# Nanobody mutations against a lipoyl-binding domain

The target was a lipoyl-binding domain-containing protein from Alphaproteobacteria.

Target sequence: MPIEIIMPKVDMDMDSGKLIAWHVGEGGKVEKGAPLFDIETDKAAMEIEAEADGHVHHRVAEGTVVPIGQPVAWLYAEGEAVGPPPTAAPAGSAGRGPV

Starting nanobody (VHH), numbered sequentially along the chain: QVQLVESGGGPVEAGGSLRLSCAASGRTDDLRAMAWFRQAPGKEREFLSVLFLRSGRASIADSVKGRFTMSRDPAKITVYLQMNGLKPEDTAVYYCAAISKKELKKFNKDDPKLDWGQGTQVTVSS

Predicted complex (target, then binder):
Amino acid sequence: MPIEIIMPKVDMDMDSGKLIAWHVGEGGKVEKGAPLFDIETDKAAMEIEAEADGHVHHRVAEGTVVPIGQPVAWLYAEGEAVGPPPTAAPAGSAGRGPV
Amino acid sequence: QVQLVESGGGPVEAGGSLRLSCAASGRTDDLRAMAWFRQAPGKEREFLSVLFLRSGRASIADSVKGRFTMSRDPAKITVYLQMNGLKPEDTAVYYCAAISKKELKKFNKDDPKLDWGQGTQVTVSS
Repeated sequence: MPIEIIMPKVDMDMDSGKLIAWHVGEGGKVEKGAPLFDIETDKAAMEIEAEADGHVHHRVAEGTVVPIGQPVAWLYAEGEAVGPPPTAAPAGSAGRGPV
Repeated sequence: QVQLVESGGGPVEAGGSLRLSCAASGRTDDLRAMAWFRQAPGKEREFLSVLFLRSGRASIADSVKGRFTMSRDPAKITVYLQMNGLKPEDTAVYYCAAISKKELKKFNKDDPKLDWGQGTQVTVSS
């Protein structure tokens, strides 16, 4: 089962963040601690690092505003089969809607 | 430990354009972002833009979106602020900041605790 990569809460007043850039392409390999994506909020700007090794799939488009806790991508282990985005139901987040 | 040199300011007529530059030197290997702010007389320092050095992507404050753009020279730690359609209310000292990895984790656009350059004056006349 792939690991859900979420929009993190980076300050107390945040409900959402804007995904500014990905450091890795769709399907790209990352190692734990490597830069993964950049976000911006009203108060902050942050580089988000990968929390595990793997391959990143189903990335939310750059420029998208994503609510806290909603997925921005999925992290697959080496050799893990990549299917459609693993959502239990159509999510209401920016990562679910028109994507 | 990081030296910042802003340049490109000066007098300009309303509707004109200026390109500001900021070169960082010295201990630059832990830098993660660079930003532009400005401060008009009697006002607080205002965030304008931030560029993430490792992605090369920038974001621009809504107040100047469509008129200002931020970019970088990929060969060195130099960033630019292209300012078009300048207005008298854009008159200010423009400041560059370099943001380390540790500083970025604590970065607050409203109360940034950063090492600033000396600034470059932009004066827009009508």

All structures and binding outcomes here were predicted by computer, not measured.

## CDR2 and CDR3 along the target's strands

Design 1 carried F52W/R57N in CDR2. F52 had rested against target I20, D38, A45 and M46, while R57 touched target A21 and formed a salt bridge with E62. Once the pair was introduced, the nanobody became a far weaker predicted binder. It could not be placed reliably on the target, and neither mutation could be singled out.

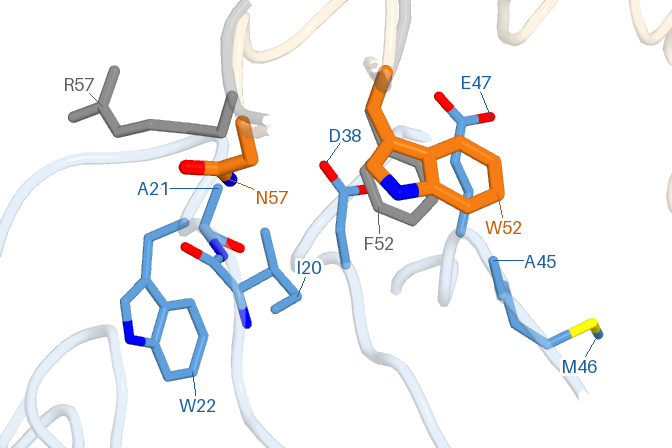
F52W/R57N laid onto the earlier pose near target I20, A21, D38 and M46, with old side chains gray, new ones orange and target residues blue. In every panel, a dashed line is a polar contact in that particular model; only those that persist from model to model count as bonds in the text.

Design 2 combined S55T in CDR2 with E103L/K105N in CDR3. S55 had hydrogen-bonded to target D38, E103 had no steady partner, and K105 grazed target M46. These mutations greatly weakened modelled binding. No dependable pose emerged to explain why.

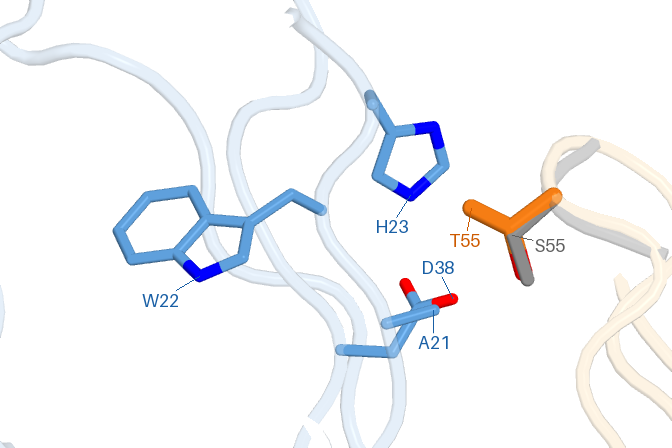
S55T laid onto the earlier pose beside target A21, W22, H23 and D38.

Design 3, S55N/L104F, changed the serine bonded to target D38 and a CDR3 leucine lying against target A45. The prediction was a large impairment, with no settled binding position. Both replacements were bulkier, so crowding was possible at either site.

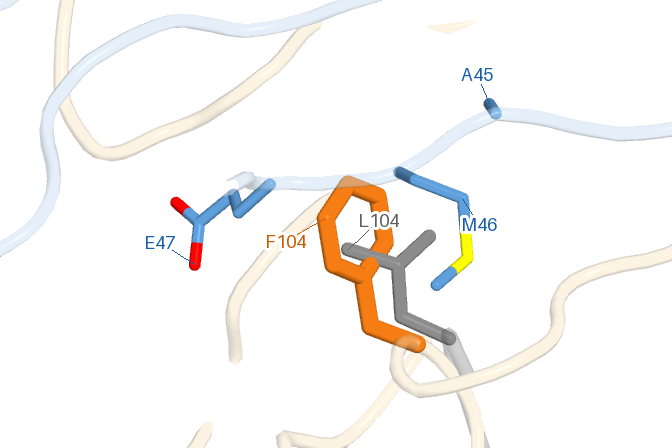
L104F laid onto the earlier pose near target A45, M46 and E47.

Design 4 tested E103L/K105N alone, at positions whose only contact had been K105 brushing target M46. Against the baseline, still the starting sequence, it was computed to be far worse and had no reliable pose. The pair was thus damaging without S55T, although its sparse contacts did not explain why.

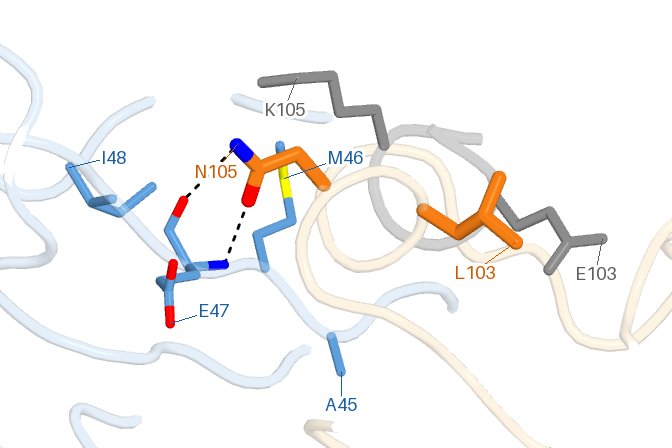
E103L/K105N with target A45, M46, E47 and I48.

Design 5 carried F52W/K102P. F52 had sat against target I20, D38, A45 and M46, whereas K102 in CDR3 had no lasting contact. With both introduced, the nanobody became a much weaker binder in the model. Its placement was too uncertain to separate the larger ring from the stiffer backbone.

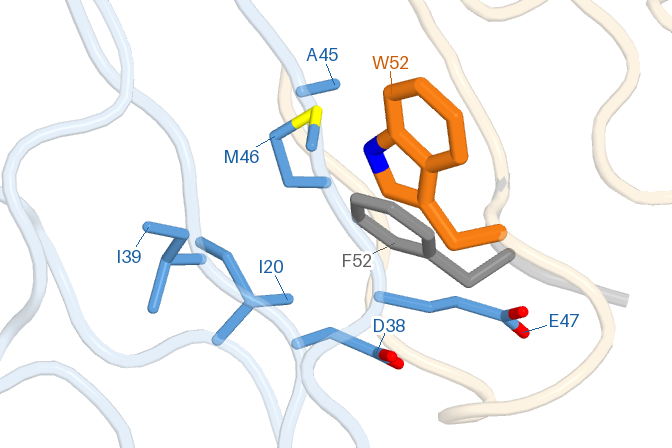
F52W laid onto the earlier pose among target I20, D38, A45 and M46.

Design 6, S55N/S59E, replaced two CDR2 serines that had hydrogen-bonded to target D38 and E40, respectively. The pair sharply weakened predicted binding and left no trustworthy pose. A glutamate facing target E40 could have been repelled, but S55N might also have contributed.

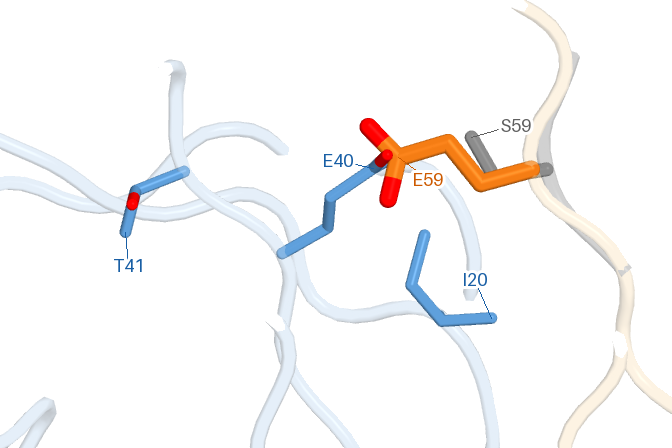
S59E laid onto the earlier pose near target I20, E40 and T41.

Design 7 carried S55T/I99T. S55 had bonded to target D38, while I99 in CDR3 had no steady contact. The prediction was an improvement, and this became the baseline.

T55 kept the hydrogen bond and also met target A21 and H23, plausibly helped by its added methyl group. T99 made no steady contact, though an indirect role remained possible. The pose shifted: binder K102 gained a backbone hydrogen bond with target E47, and binder E103 settled against target A44 and M46. Binder L104 lost its packing against target A45, and binder K109 its hold on target E40.

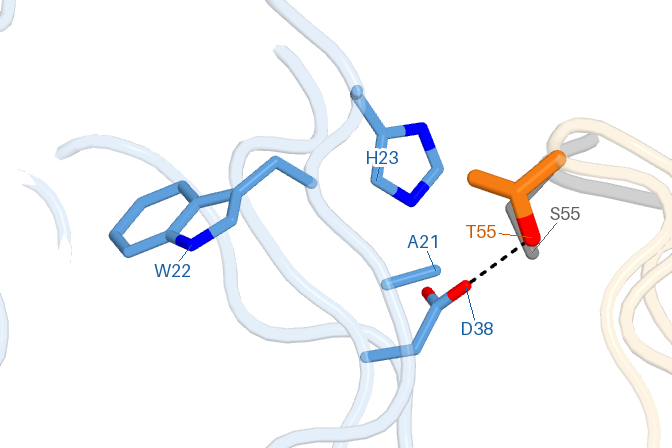
S55T beside target A21, W22, H23 and D38.

## Around target K43 to E47

Design 8, V50I/E103I, altered a CDR2 valine touching target A45 and the glutamate now against target A44 and M46. Relative to the new baseline, it was predicted to be far worse. I50 still met target A45, but I103 retained only target M46, and binder F52 traded target I20 for E47. A branched hydrophobic residue may have fitted position 103 poorly, though V50I was not excluded.

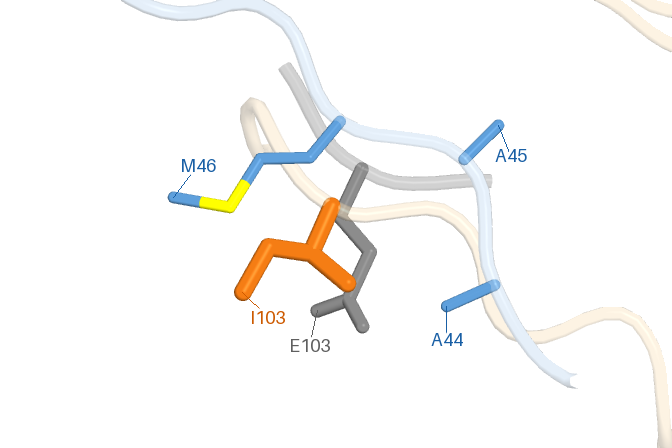
E103I beside target A44, A45 and M46.

Design 9 carried F52Y/E103W. F52 had contacted target I20, D38, A45 and M46, and E103 target A44 and M46. Once these were introduced, expected binding became far weaker. No reliable pose was found, so the contacts offered no explanation.

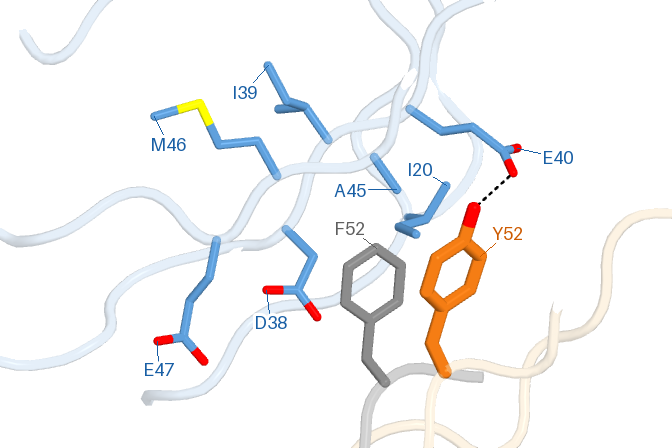
F52Y among target I20, D38, A45 and M46.

Design 10 carried V50F/K106F. V50 had touched target A45. K106 in CDR3 had lain along target E40 and D42 to A44, forming a salt bridge with E40 and hydrogen bonds to the backbones of T41 and K43. The mutations severely weakened modelled binding, leaving the pose undetermined. Losing the lysine's charge or crowding position 50 could each have been responsible.

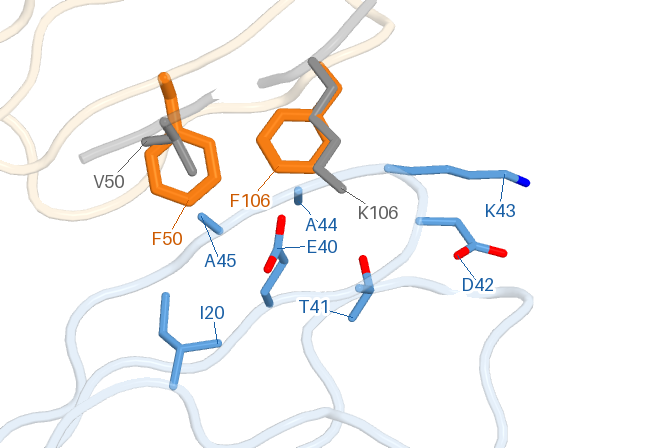
V50F/K106F with target I20 and E40 through A45.

Design 11 applied F52W/K102P to the baseline containing S55T/I99T. F52 had touched target I20, D38, A45 and M46, and the K102 backbone had bonded to target E47. The computed result was an improvement, and both mutations were carried forward.

W52 lay across target A45, M46 and E47, while P102 preserved the backbone bond. Binder R54 gained a salt bridge to target E49, and binder T55 exchanged target A21 for P35. The same pair had fared far worse in design 5, suggesting that the intervening shift in pose let the larger ring or rigid proline fit.

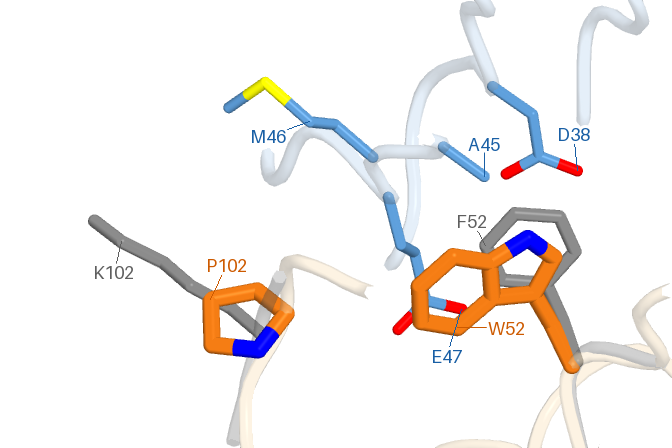
F52W/K102P near target D38, A45, M46 and E47, with the old binder laid onto the new pose.

## Target H23, P35 and the D42–K43 loop

Design 12 carried R57N/K105N/F107T. R57 had touched target A21 and H23, bonded to the W22 backbone and paired with E62. In CDR3, K105 had skimmed target K43 and A44, and F107 had leaned on target K43. Against the baseline, the design was predicted to be better, and it became the new baseline.

N57 kept target H23 and hydrogen-bonded to D38, N105 grazed target K43, and T107 still rested against it. The short amide may have suited target D38 in this pose, but no mutation was isolated. With S55T and K105N both now accepted, E103L became the likelier problem in designs 2 and 4, albeit in another background.

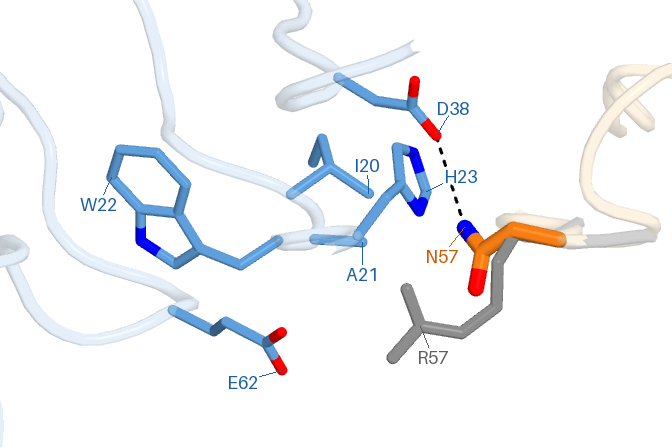
R57N with target A21, W22, H23, D38 and E62.

Design 13, T55Y/P102N, changed the threonine against target H23 and P35 and the proline whose backbone bonded to target E47. With these in place, the nanobody became a far weaker predicted binder. Both new residues kept those contacts, but binder R54 lost its salt bridges to target E47 and E49. The bulky tyrosine may have displaced its neighbor, or losing proline may have loosened CDR3.

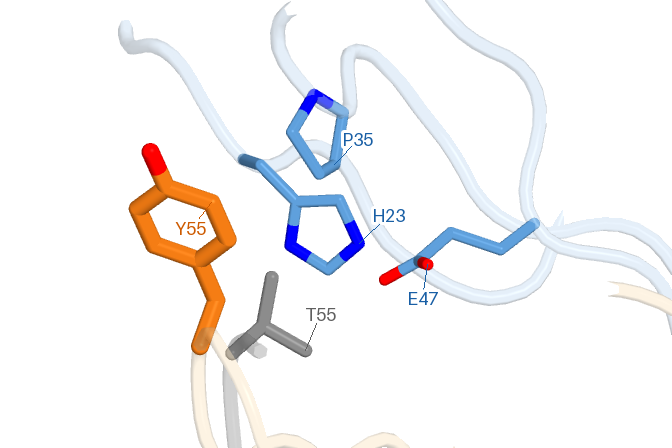
T55Y near target H23, P35 and E47.

Design 14 carried T55N/K106G. T55 had met target H23 and P35, and K106 had held target E40, T41, K43 and A44. The pair greatly reduced computed binding. N55 had no steady partner and G106 only brushed target K43. New contacts from binder V50 to target A45 and binder N105 to target A44 apparently could not offset those losses.

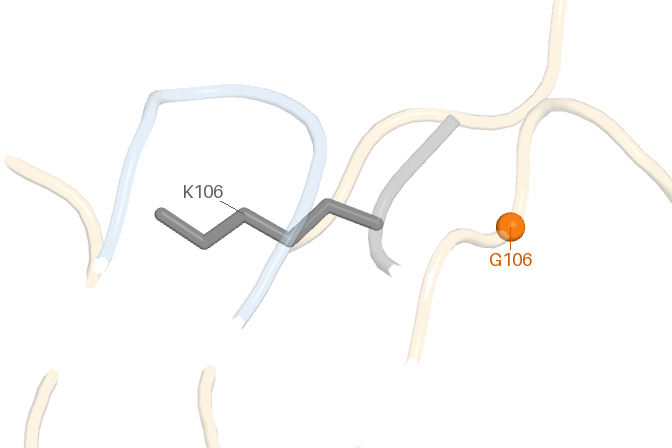
K106G, with the old binder laid onto the new pose.

Design 15 carried W52F/E103R/K106W. W52 had covered target A45 to E47, E103 had touched target A44 and M46, and K106 had paired with target E40. The model indicated a large impairment.

F52 kept the tryptophan's partners and added target D38. R103 left its predecessor's site for a salt bridge with target D11. W106 spread along the target loop but could not form the salt bridge to E40. Broad contact probably failed to replace that charge pairing or the packing at binder position 103.

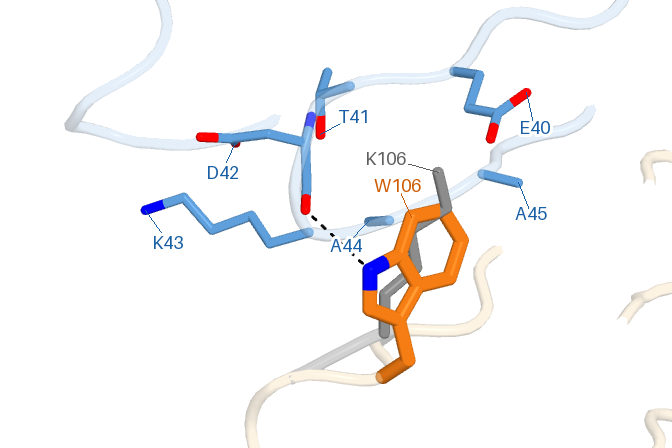
K106W along target E40 through A45.

## The acidic patch of target D38, E47 and E49

Design 16, W52G/N57L, replaced the ring over target A45 to E47 and the amide that touched target H23 and bonded to D38. Compared with the baseline, it was predicted to be far worse and had no credible pose. Glycine offered no side chain and leucine no side-chain hydrogen bond, so either loss could have mattered.

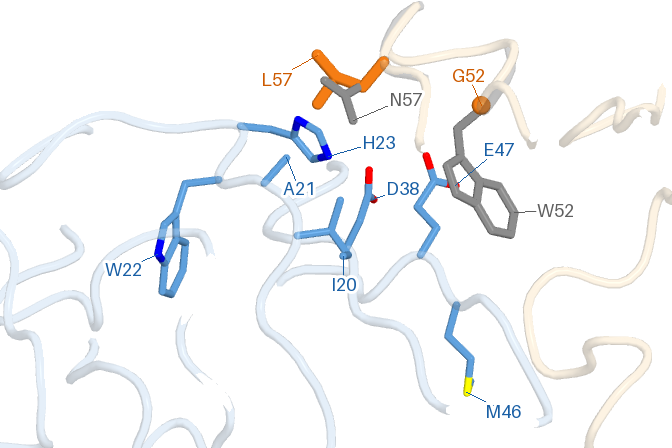
W52G/N57L laid onto the earlier pose near target H23, D38, M46 and E47.

Design 17 carried R32K/N57K/L104I. R32 in CDR1 had formed salt bridges with target E47 and E49, N57 had bonded to target D38, and L104 had shared a backbone hydrogen bond with target A45. Once these were introduced, the nanobody became a weaker binder in the prediction.

K32 scarcely reached the two glutamates, K57 kept target H23 but lost the D38 bond, and I104 retained the backbone bond. Positive charge alone seemed insufficient without suitable reach and hydrogen-bond geometry.

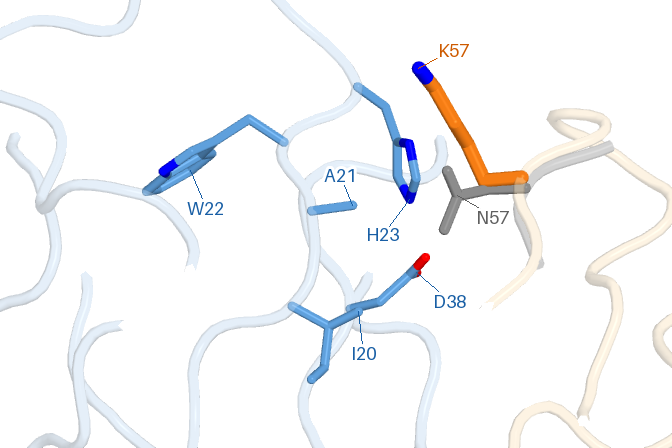
N57K near target A21, W22, H23 and D38.

Design 18 carried R32M/R54K/N57A. Both arginines had paired with target E47 and E49, R54 had also touched target P35, and N57 had met target H23 and D38. The mutations greatly weakened expected binding, and no dependable pose remained. Disrupting several polar contacts at once was a plausible cause.

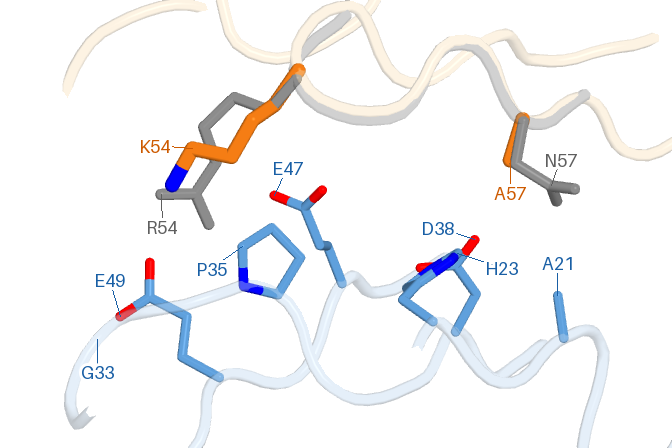
R54K/N57A laid onto the earlier pose near target H23, P35, D38, E47 and E49.

## The whole interface

The best overall was design 12, carrying F52W/S55T/R57N/I99T/K102P/K105N/F107T. It was predicted to bind far better than the start, with a confidently modelled interface.

Final sequence: QVQLVESGGGPVEAGGSLRLSCAASGRTDDLRAMAWFRQAPGKEREFLSVLWLRTGNASIADSVKGRFTMSRDPAKITVYLQMNGLKPEDTAVYYCAATSKPELNKTNKDDPKLDWGQGTQVTVSS

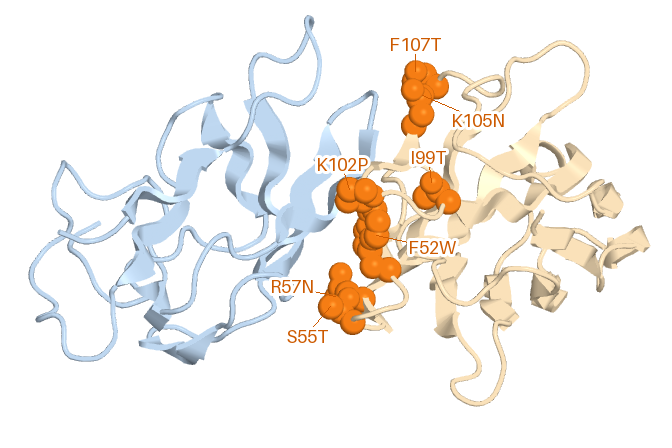
The final complex, with the target pale blue, the binder pale orange and side chains differing from the start as orange spheres.

The predictions favored a binder that complemented the target's acidic residues: arginines at 32 and 54 for target E47 and E49, asparagine at 57 for target D38, and serine at 59 with lysine at 106 for target E40. For packing, they favored tryptophan at 52 over target A45 to E47, compact threonine at 55 against target H23 and P35, and glutamate at 103 along target A44 and M46. Binder P102, L104 and K106 secured CDR3 through backbone bonds to target E47, A45 and K43, respectively.

The predictions disfavored designs that replaced binder E103, removed the charge at 106, shortened the two arginines, enlarged V50, or put asparagine or tyrosine at 55. These preferences were inferred from combined mutations and could depend on context: F52W/K102P was favored only after S55T/I99T was in place.